The binder covers a surface where exposed aromatic and aliphatic side chains lie beside a run of acidic ones. This surface belongs to a bacterial gamma-glutamylcyclotransferase AIG2-like domain-containing protein, and the binder is a helical miniprotein of 63 residues. All structures and outcomes here come from a predictive model, and real binding may differ.

Target sequence: MSLKIFSYGTLQKSKFTRGKEVKPGTLTGAYEIMSGNFPLLQEMYKGTNVISGLLFEVTQDEINEIDDYENMPHFFKRQEKEIVLEDGTKATAWVYLLNEQIG

Starting binder: SMSVEDLIEHARFVKDLIRELRGDERYPSLRRAAKDFLRYLIAKIRAQAPDISGELIRDLENV

The predicted pose of the binder on its target:
Amino acid sequence: MSLKIFSYGTLQKSKFTRGKEVKPGTLTGAYEIMSGNFPLLQEMYKGTNVISGLLFEVTQDEINEIDDYENMPHFFKRQEKEIVLEDGTKATAWVYLLNEQIG
Amino acid sequence: SMSVEDLIEHARFVKDLIRELRGDERYPSLRRAAKDFLRYLIAKIRAQAPDISGELIRDLENV
Repeated sequence: MSLKIFSYGTLQKSKFTRGKEVKPGTLTGAYEIMSGNFPLLQEMYKGTNVISGLLFEVTQDEINEIDDYENMPHFFKRQEKEIVLEDGTKATAWVYLLNEQIG
Repeated sequence: SMSVEDLIEHARFVKDLIRELRGDERYPSLRRAAKDFLRYLIAKIRAQAPDISGELIRDLENV
């Protein structure tokens, strides 16, 4: 099965993107990014923002590694979201965001 | 698998977040959770590199 990650943060310059095709895209919805050097995506009650990032494919082994790296599900959780690519096509990708019990 | 250098870099991002949140009354739970996350990363670093510099660990913990 093909798995996709949309990264707005530090995964963009990680081993998981190295040597892969990355596609610019956006996530739109009730979200905010906090912190400059360690971007954290937070789900908000209302509002609309456009979050820019990169979409790339991963294997199941890679997503298991990223889960461990991001301390999922404790600090980050992940959810599938619809991403709009630069060419206007849509893709579903996993997005890591702040666990709501924290915020 | 993640290298020790990758884990150290990630831990530094978390350390910087904890320091950025010093005195910020809007996010007390986030600062506590980030400290737990840092502890988690340091444990992984120690497990993967048992001979890691104590000075490096103390620097990471200086939040």

At the start, the binder's first helix lies across the target's Phe38 and Tyr69, while its second runs from the target's Ile102 past Phe75 to Asp68. Each step makes substitutions in the parent sequence, meaning the best binder so far.

What does H10R/L17E do to the starting complex?

Prediction: The pair is expected to destabilize it, so the parent sequence stays. In the first helix, Arg10 forms a salt bridge with target Glu70, where histidine made a hydrogen bond. Glu17 hydrogen-bonds to target Ser35 but gives up leucine's contact with target Leu40. A charge beside hydrophobic residues may cost more than the salt bridge returns.

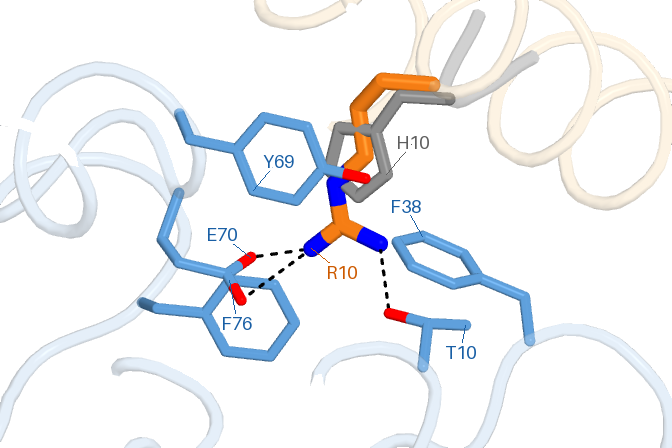
H10R near target Thr10, Phe38, Tyr69 and Glu70, with the old side chain gray, the new one orange and target residues blue. Only one of the repeated predictions is pictured each time, with dashes for its possible hydrogen bonds; the discussion ignores those that don't recur across predictions.

How does S29W/F37E, in the second helix, fare?

Prediction: It should destabilize the complex greatly, and the model cannot place the binder reliably. The parent's Phe37 rests against target Phe38, Glu70, Asn71 and Phe75, so glutamate would replace an aromatic contact with a charge next to another acid. Tryptophan also adds bulk where Ser29 only grazes target Ile102.

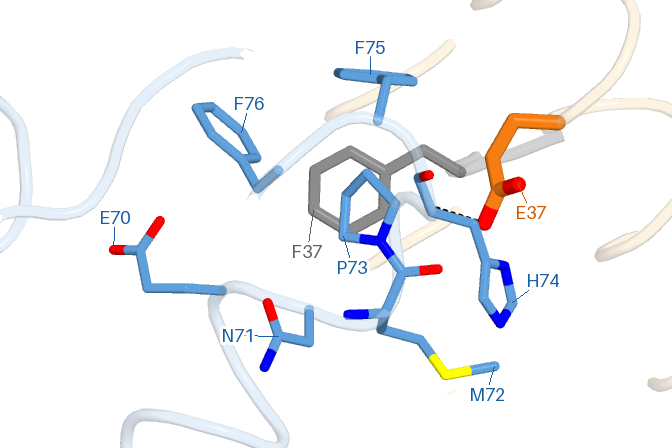
F37E beside target Glu70, Asn71 and Phe75.

What follows from A34Y/F37D?

Prediction: Severe destabilization is expected, with no dependable binding geometry. Aspartate, like glutamate, cannot reproduce the ring packing of binder Phe37. Tyrosine at position 34, where alanine just brushes target Phe75, evidently fails to compensate and may add crowding.

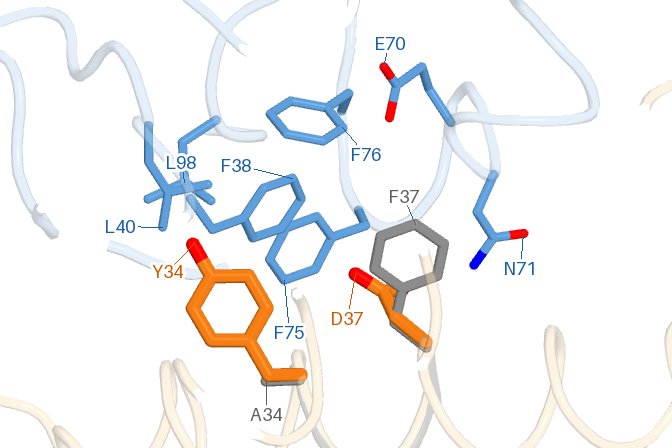
F37D and A34Y, laid onto the parent's pose, near target Phe38, Glu70 and Phe75.

What happens with L17S/S29Y/L41F?

Prediction: The modelled complex is strongly destabilized and its arrangement uncertain. Serine is probably too small and polar to replace Leu17 against target Phe38 and Leu40. The new rings, at positions with marginal contact to target Ile102 and Tyr69, could also contribute.

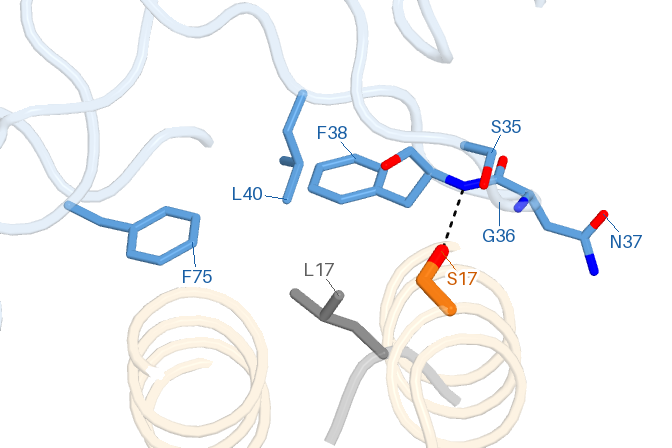
L17S near target Ser35, Phe38 and Leu40.

How does the complex respond to S1E/H10L/L17H?

Prediction: It is expected to become far less stable, and no trustworthy pose emerges. Leucine cannot make the hydrogen bonds of binder His10 to target Tyr69 and Glu70, while His17 brings polarity to a hydrophobic contact. Binder Ser1 reaches target Lys15 and Glu65 through its backbone, so that substitution is harder to interpret.

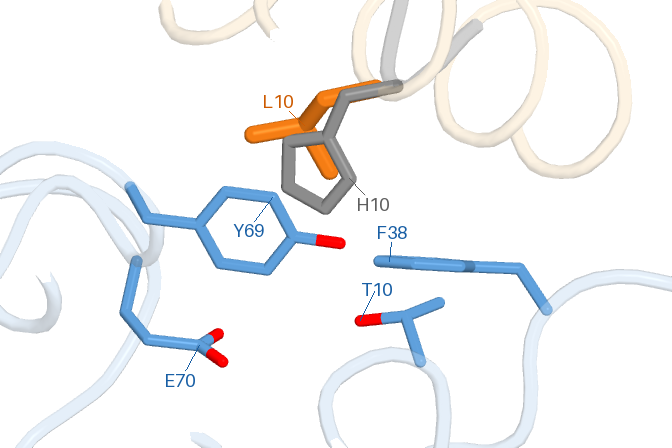
H10L beside target Phe38, Tyr69 and Glu70.

What is the effect of L17Y/L30E?

Prediction: This step is computed to destabilize the complex sharply, leaving the binder's position unresolved. Leu30, in the second helix, normally sits among target Met34, Leu40, Phe75, Leu98 and Ile102. Burying a carboxylate there is probably costly, and tyrosine may not fit the space Leu17 occupies.

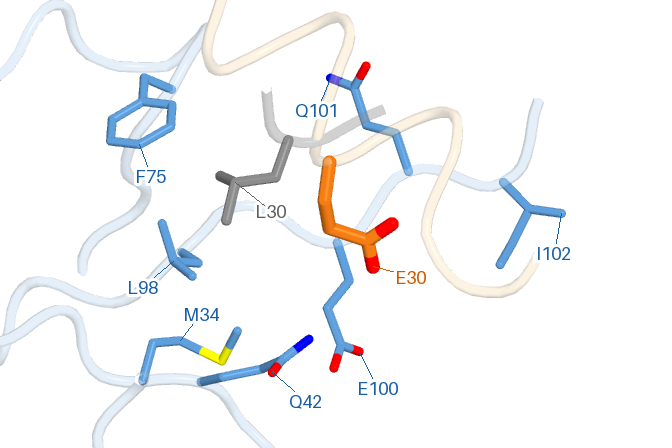
L30E among target Met34, Phe75, Leu98 and Ile102.

Where does H10R/L17R/D24N lead?

Prediction: The model points to heavy destabilization and offers no reliable structure. Binder Asp24 lies in a loop without steady target contact. As in the first step, a charged residue replaces binder Leu17, making disrupted packing against target Phe38 and Leu40 a plausible cause.

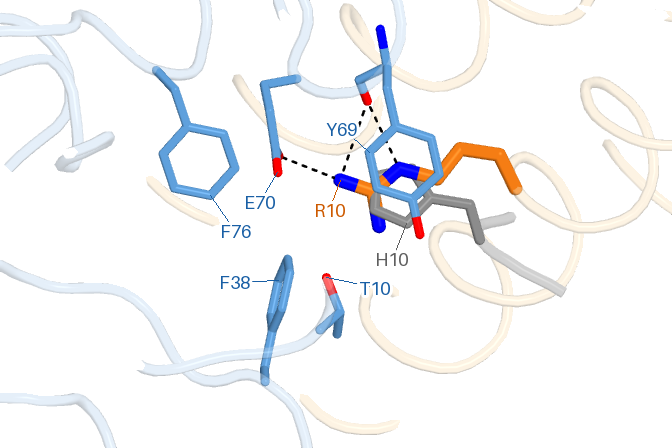
H10R near target Thr10, Tyr69 and Glu70.

What comes of H10R/F13I?

Prediction: These substitutions are expected to stabilize the complex, and both enter the parent sequence. Arg10 keeps histidine's packing against target Phe38 and Tyr69, forms a salt bridge with target Glu70, and hydrogen-bonds to target Thr10 and the Tyr69 backbone. Ile13 retains phenylalanine's contact with target Phe38 but not Thr10, and binder Asp6 gains a salt bridge to target Lys15. Neither substitution is tested alone, but the result suggests that the earlier Arg10 variants suffer from replacing Leu17.

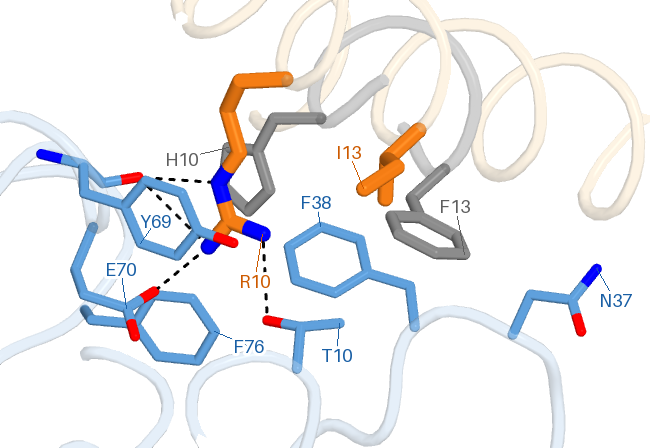
H10R and F13I against target Thr10, Phe38, Tyr69 and Glu70.

How does D6R/Y40H compare with this parent?

Prediction: It should destabilize the complex and is not kept. Binder position 6 loses its salt bridge to target Lys15 and now holds a positive charge near target Arg18, which probably repels it. His40 scarcely reaches target Asn71, against which tyrosine packed. A regained salt bridge from binder Lys44 to target Asp68 does not make up the difference.

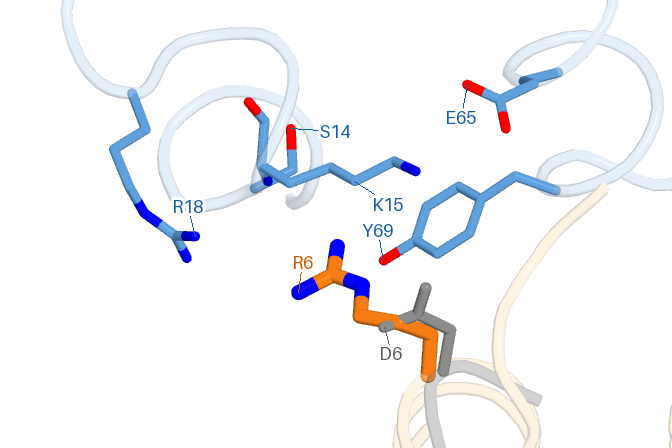
D6R near target Lys15, Arg18 and Glu65.

What does I13R/L30S/F37Y change?

Prediction: A large destabilization is computed. Ser30 trades leucine's hydrophobic cluster for hydrogen bonds to target Glu100, and Arg13 leaves target Phe38 for the backbone of target Asn37. Tyr37 still touches target Phe75 and bonds to the backbone of target Tyr69. The new polar contacts appear to be poor compensation for lost packing.

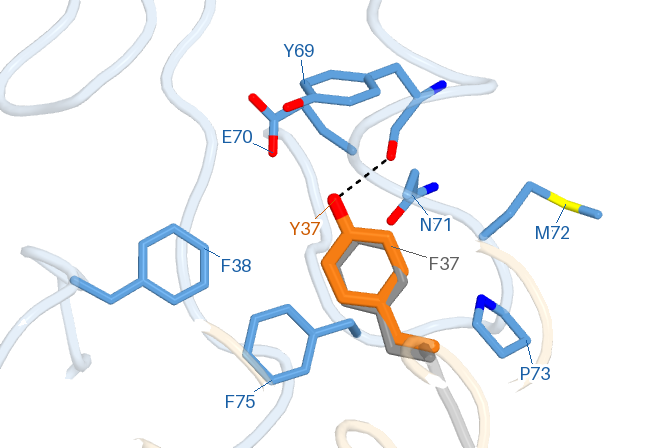
F37Y beside target Tyr69, Glu70, Asn71 and Phe75.

What results from S29N/K44R/I52V?

Prediction: The modelled complex is stabilized, and all three substitutions are carried forward. In the second helix, Asn29 packs against target Ile102, which serine hardly reached, and Arg44 turns lysine's glancing contact with target Asp68 into a salt bridge. Binder Tyr40 also gains a hydrogen bond to that aspartate. Val52, in a loop, has no steady target contact, so the other two are likelier contributors.

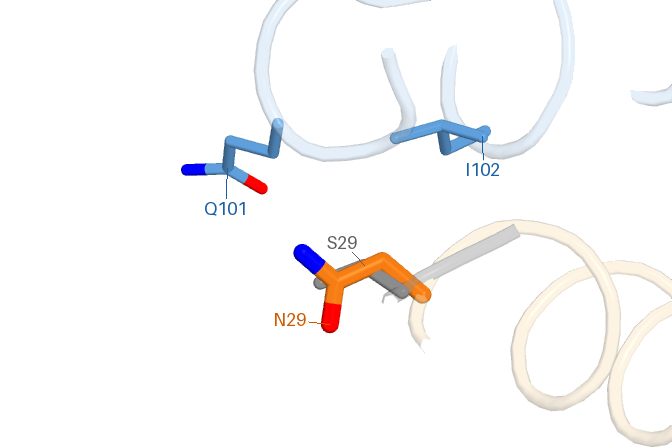
S29N next to target Gln101 and Ile102.

How does R10K/E20Y/N29D affect the interface?

Prediction: It is expected to destabilize the complex substantially. Lys10 preserves the salt bridge to target Glu70 but loses arginine's hydrogen bonds to target Thr10 and Tyr69 and its packing against target Phe38. Tyr20 makes no lasting contact, and Asp29 still meets target Ile102. This suggests that position 10 needs arginine's flat, branched group of hydrogen-bond donors as well as its charge.

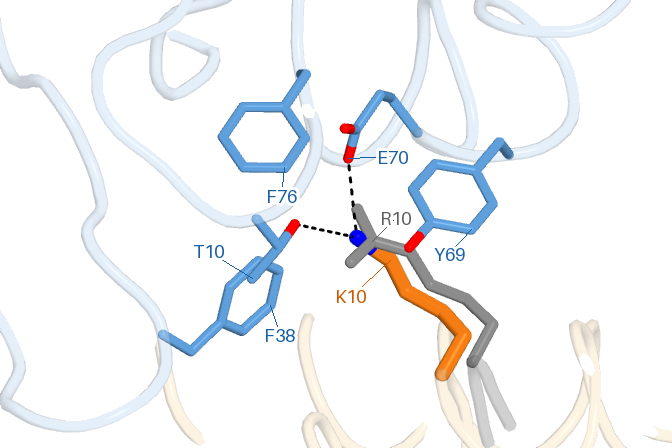
R10K among target Thr10, Phe38, Tyr69 and Glu70.

What about E20R/N29Y/L56E?

Prediction: Computed stability is essentially unchanged, and the parent sequence is retained. Arg20 adds a hydrogen bond to target Asn37, Tyr29 takes over asparagine's contact with target Ile102, and position 56, in the third helix, stays out of the interface. An extra contact need not bring a net gain.

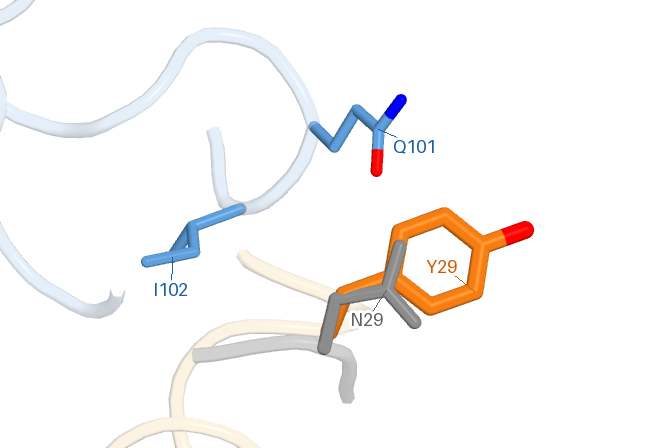
N29Y next to target Gln101 and Ile102.

What do the charge-preserving substitutions E20D/R44K do?

Prediction: They should destabilize the complex. Neither acid at binder position 20 holds a steady target contact, whereas Lys44 lets go of the salt bridge to target Asp68. Lysine makes that bridge in some earlier models, so arginine's longer reach may simply make it more dependable.

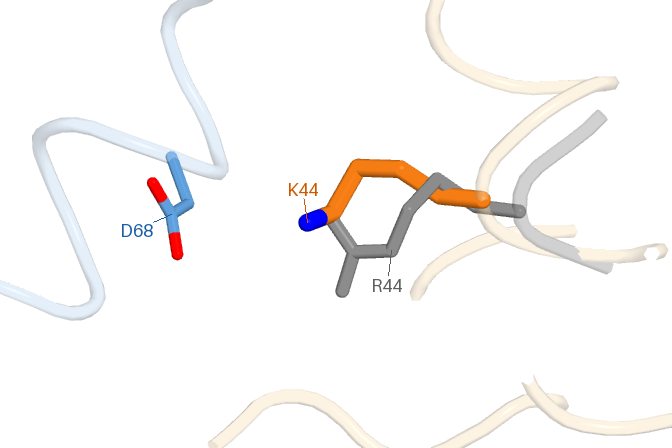
R44K opposite target Asp68.

How does R10N/Y27I turn out?

Prediction: The complex is expected to be greatly destabilized. In the binder's loop, Ile27 keeps tyrosine's contact with target Met34 and adds others, including target Leu98 and Ile102. The short Asn10, however, holds only target Tyr69, losing Thr10, Phe38 and Glu70. That loss probably outweighs the added packing.

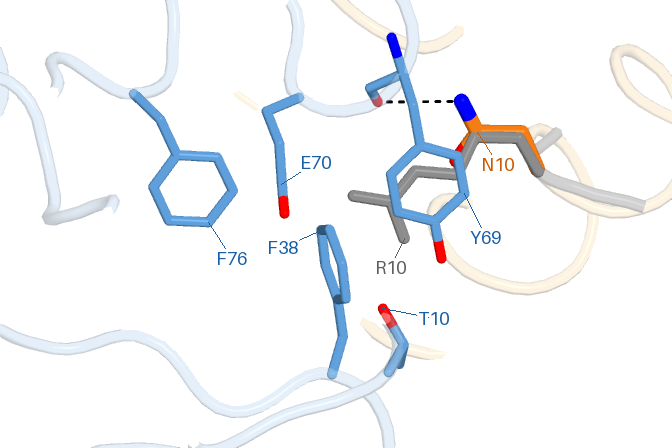
R10N near target Thr10, Phe38, Tyr69 and Glu70.

What if L30A/A34L moves a leucine one turn along the second helix?

Prediction: The swap is computed to destabilize the complex severely, with no credible placement of the binder. Alanine would leave a gap among target Met34, Leu40, Phe75, Leu98 and Ile102, which leucine apparently cannot fill from position 34.

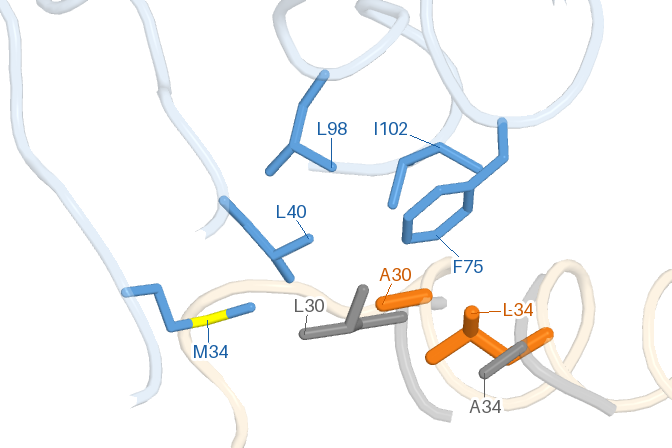
L30A and A34L near target Met34, Leu40, Phe75, Leu98 and Ile102.

What is the outcome of R10T/N29I?

Prediction: Strong destabilization is expected, and the binding geometry is unresolved. Threonine lacks the length and charge that let binder Arg10 engage target Thr10 and Glu70. Both new residues also branch close to the backbone, which helices tend to disfavor, so Ile29 may share responsibility.

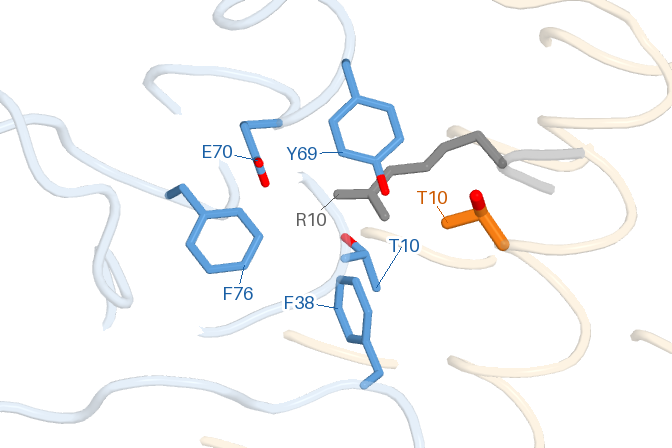
R10T near target Thr10, Tyr69 and Glu70.

How does A33R/R44K perform?

Prediction: It destabilizes the modelled complex. Arg33 gains a salt bridge to target Glu100 and hydrogen bonds to the backbone of target His74 and Phe75, but drops alanine's contact with target Ile102. Binder Leu30 loses target Leu40, and Lys44 again gives up the bridge to target Asp68. Since R44K also appears in an earlier unfavorable step, Arg33 cannot be blamed alone.

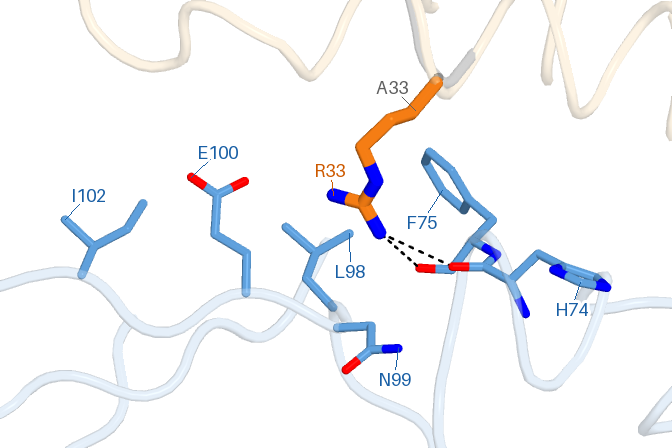
A33R beside target His74, Phe75, Glu100 and Ile102.

What does L17M/F37R/R44N bring?

Prediction: It should destabilize the complex greatly, and the model settles on no reliable arrangement. Arg37 removes the ring that meets target Asn71 and Phe75, and neutral Asn44 cannot form a salt bridge with target Asp68. Met17 remains hydrophobic, but its own effect cannot be separated.

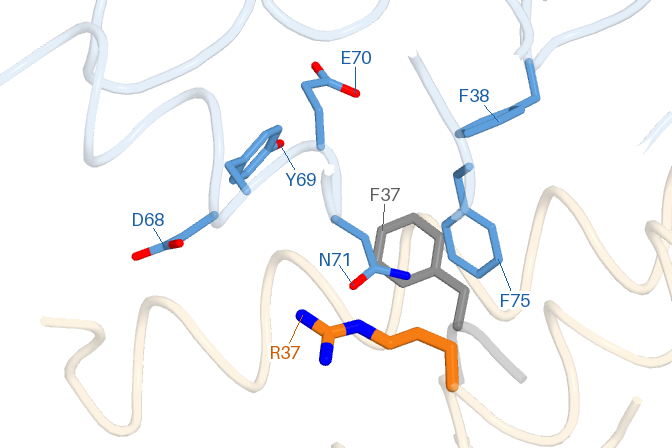
F37R near target Phe38, Glu70, Asn71 and Phe75.

The best design carries H10R/F13I/S29N/K44R/I52V. It is predicted to form a far more stable complex than the starting binder, with a confidently modelled interface.

Final binder: SMSVEDLIERARIVKDLIRELRGDERYPNLRRAAKDFLRYLIARIRAQAPDVSGELIRDLENV

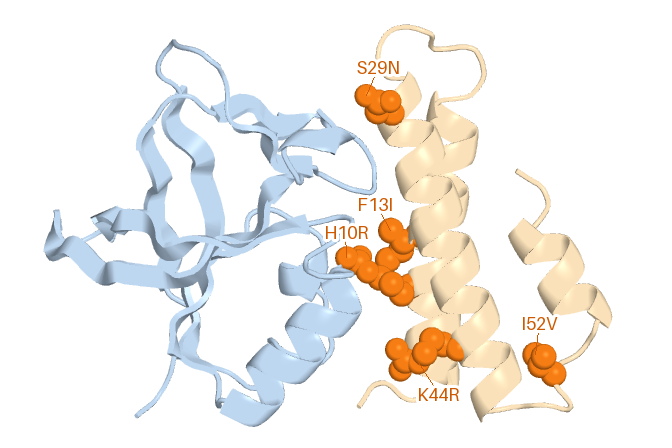
The final complex, with the target pale blue, the binder pale orange and side chains that differ from the start as orange spheres.

Against this target, the predictions favor a hydrophobic center: binder Leu30 in the cluster formed by target Met34, Leu40, Phe75, Leu98 and Ile102, binder Phe37 against target Phe75, and binder Ile13 and Leu17 over target Phe38. Beside it they favor complementary charges, above all Arg10 engaging target Thr10, Tyr69 and Glu70, along with Arg44 and a hydrogen bond from Tyr40 at target Asp68, and Asp6 opposite target Lys15. Binder positions 20 and 29 appear more tolerant.

Because substitutions always come in groups, these preferences are inferences. The predictions argue against charged or small residues at binder positions 17, 30 and 37, against positive charge at position 6, against replacing the arginines at 10 and 44, and against trading central packing for extra hydrogen bonds.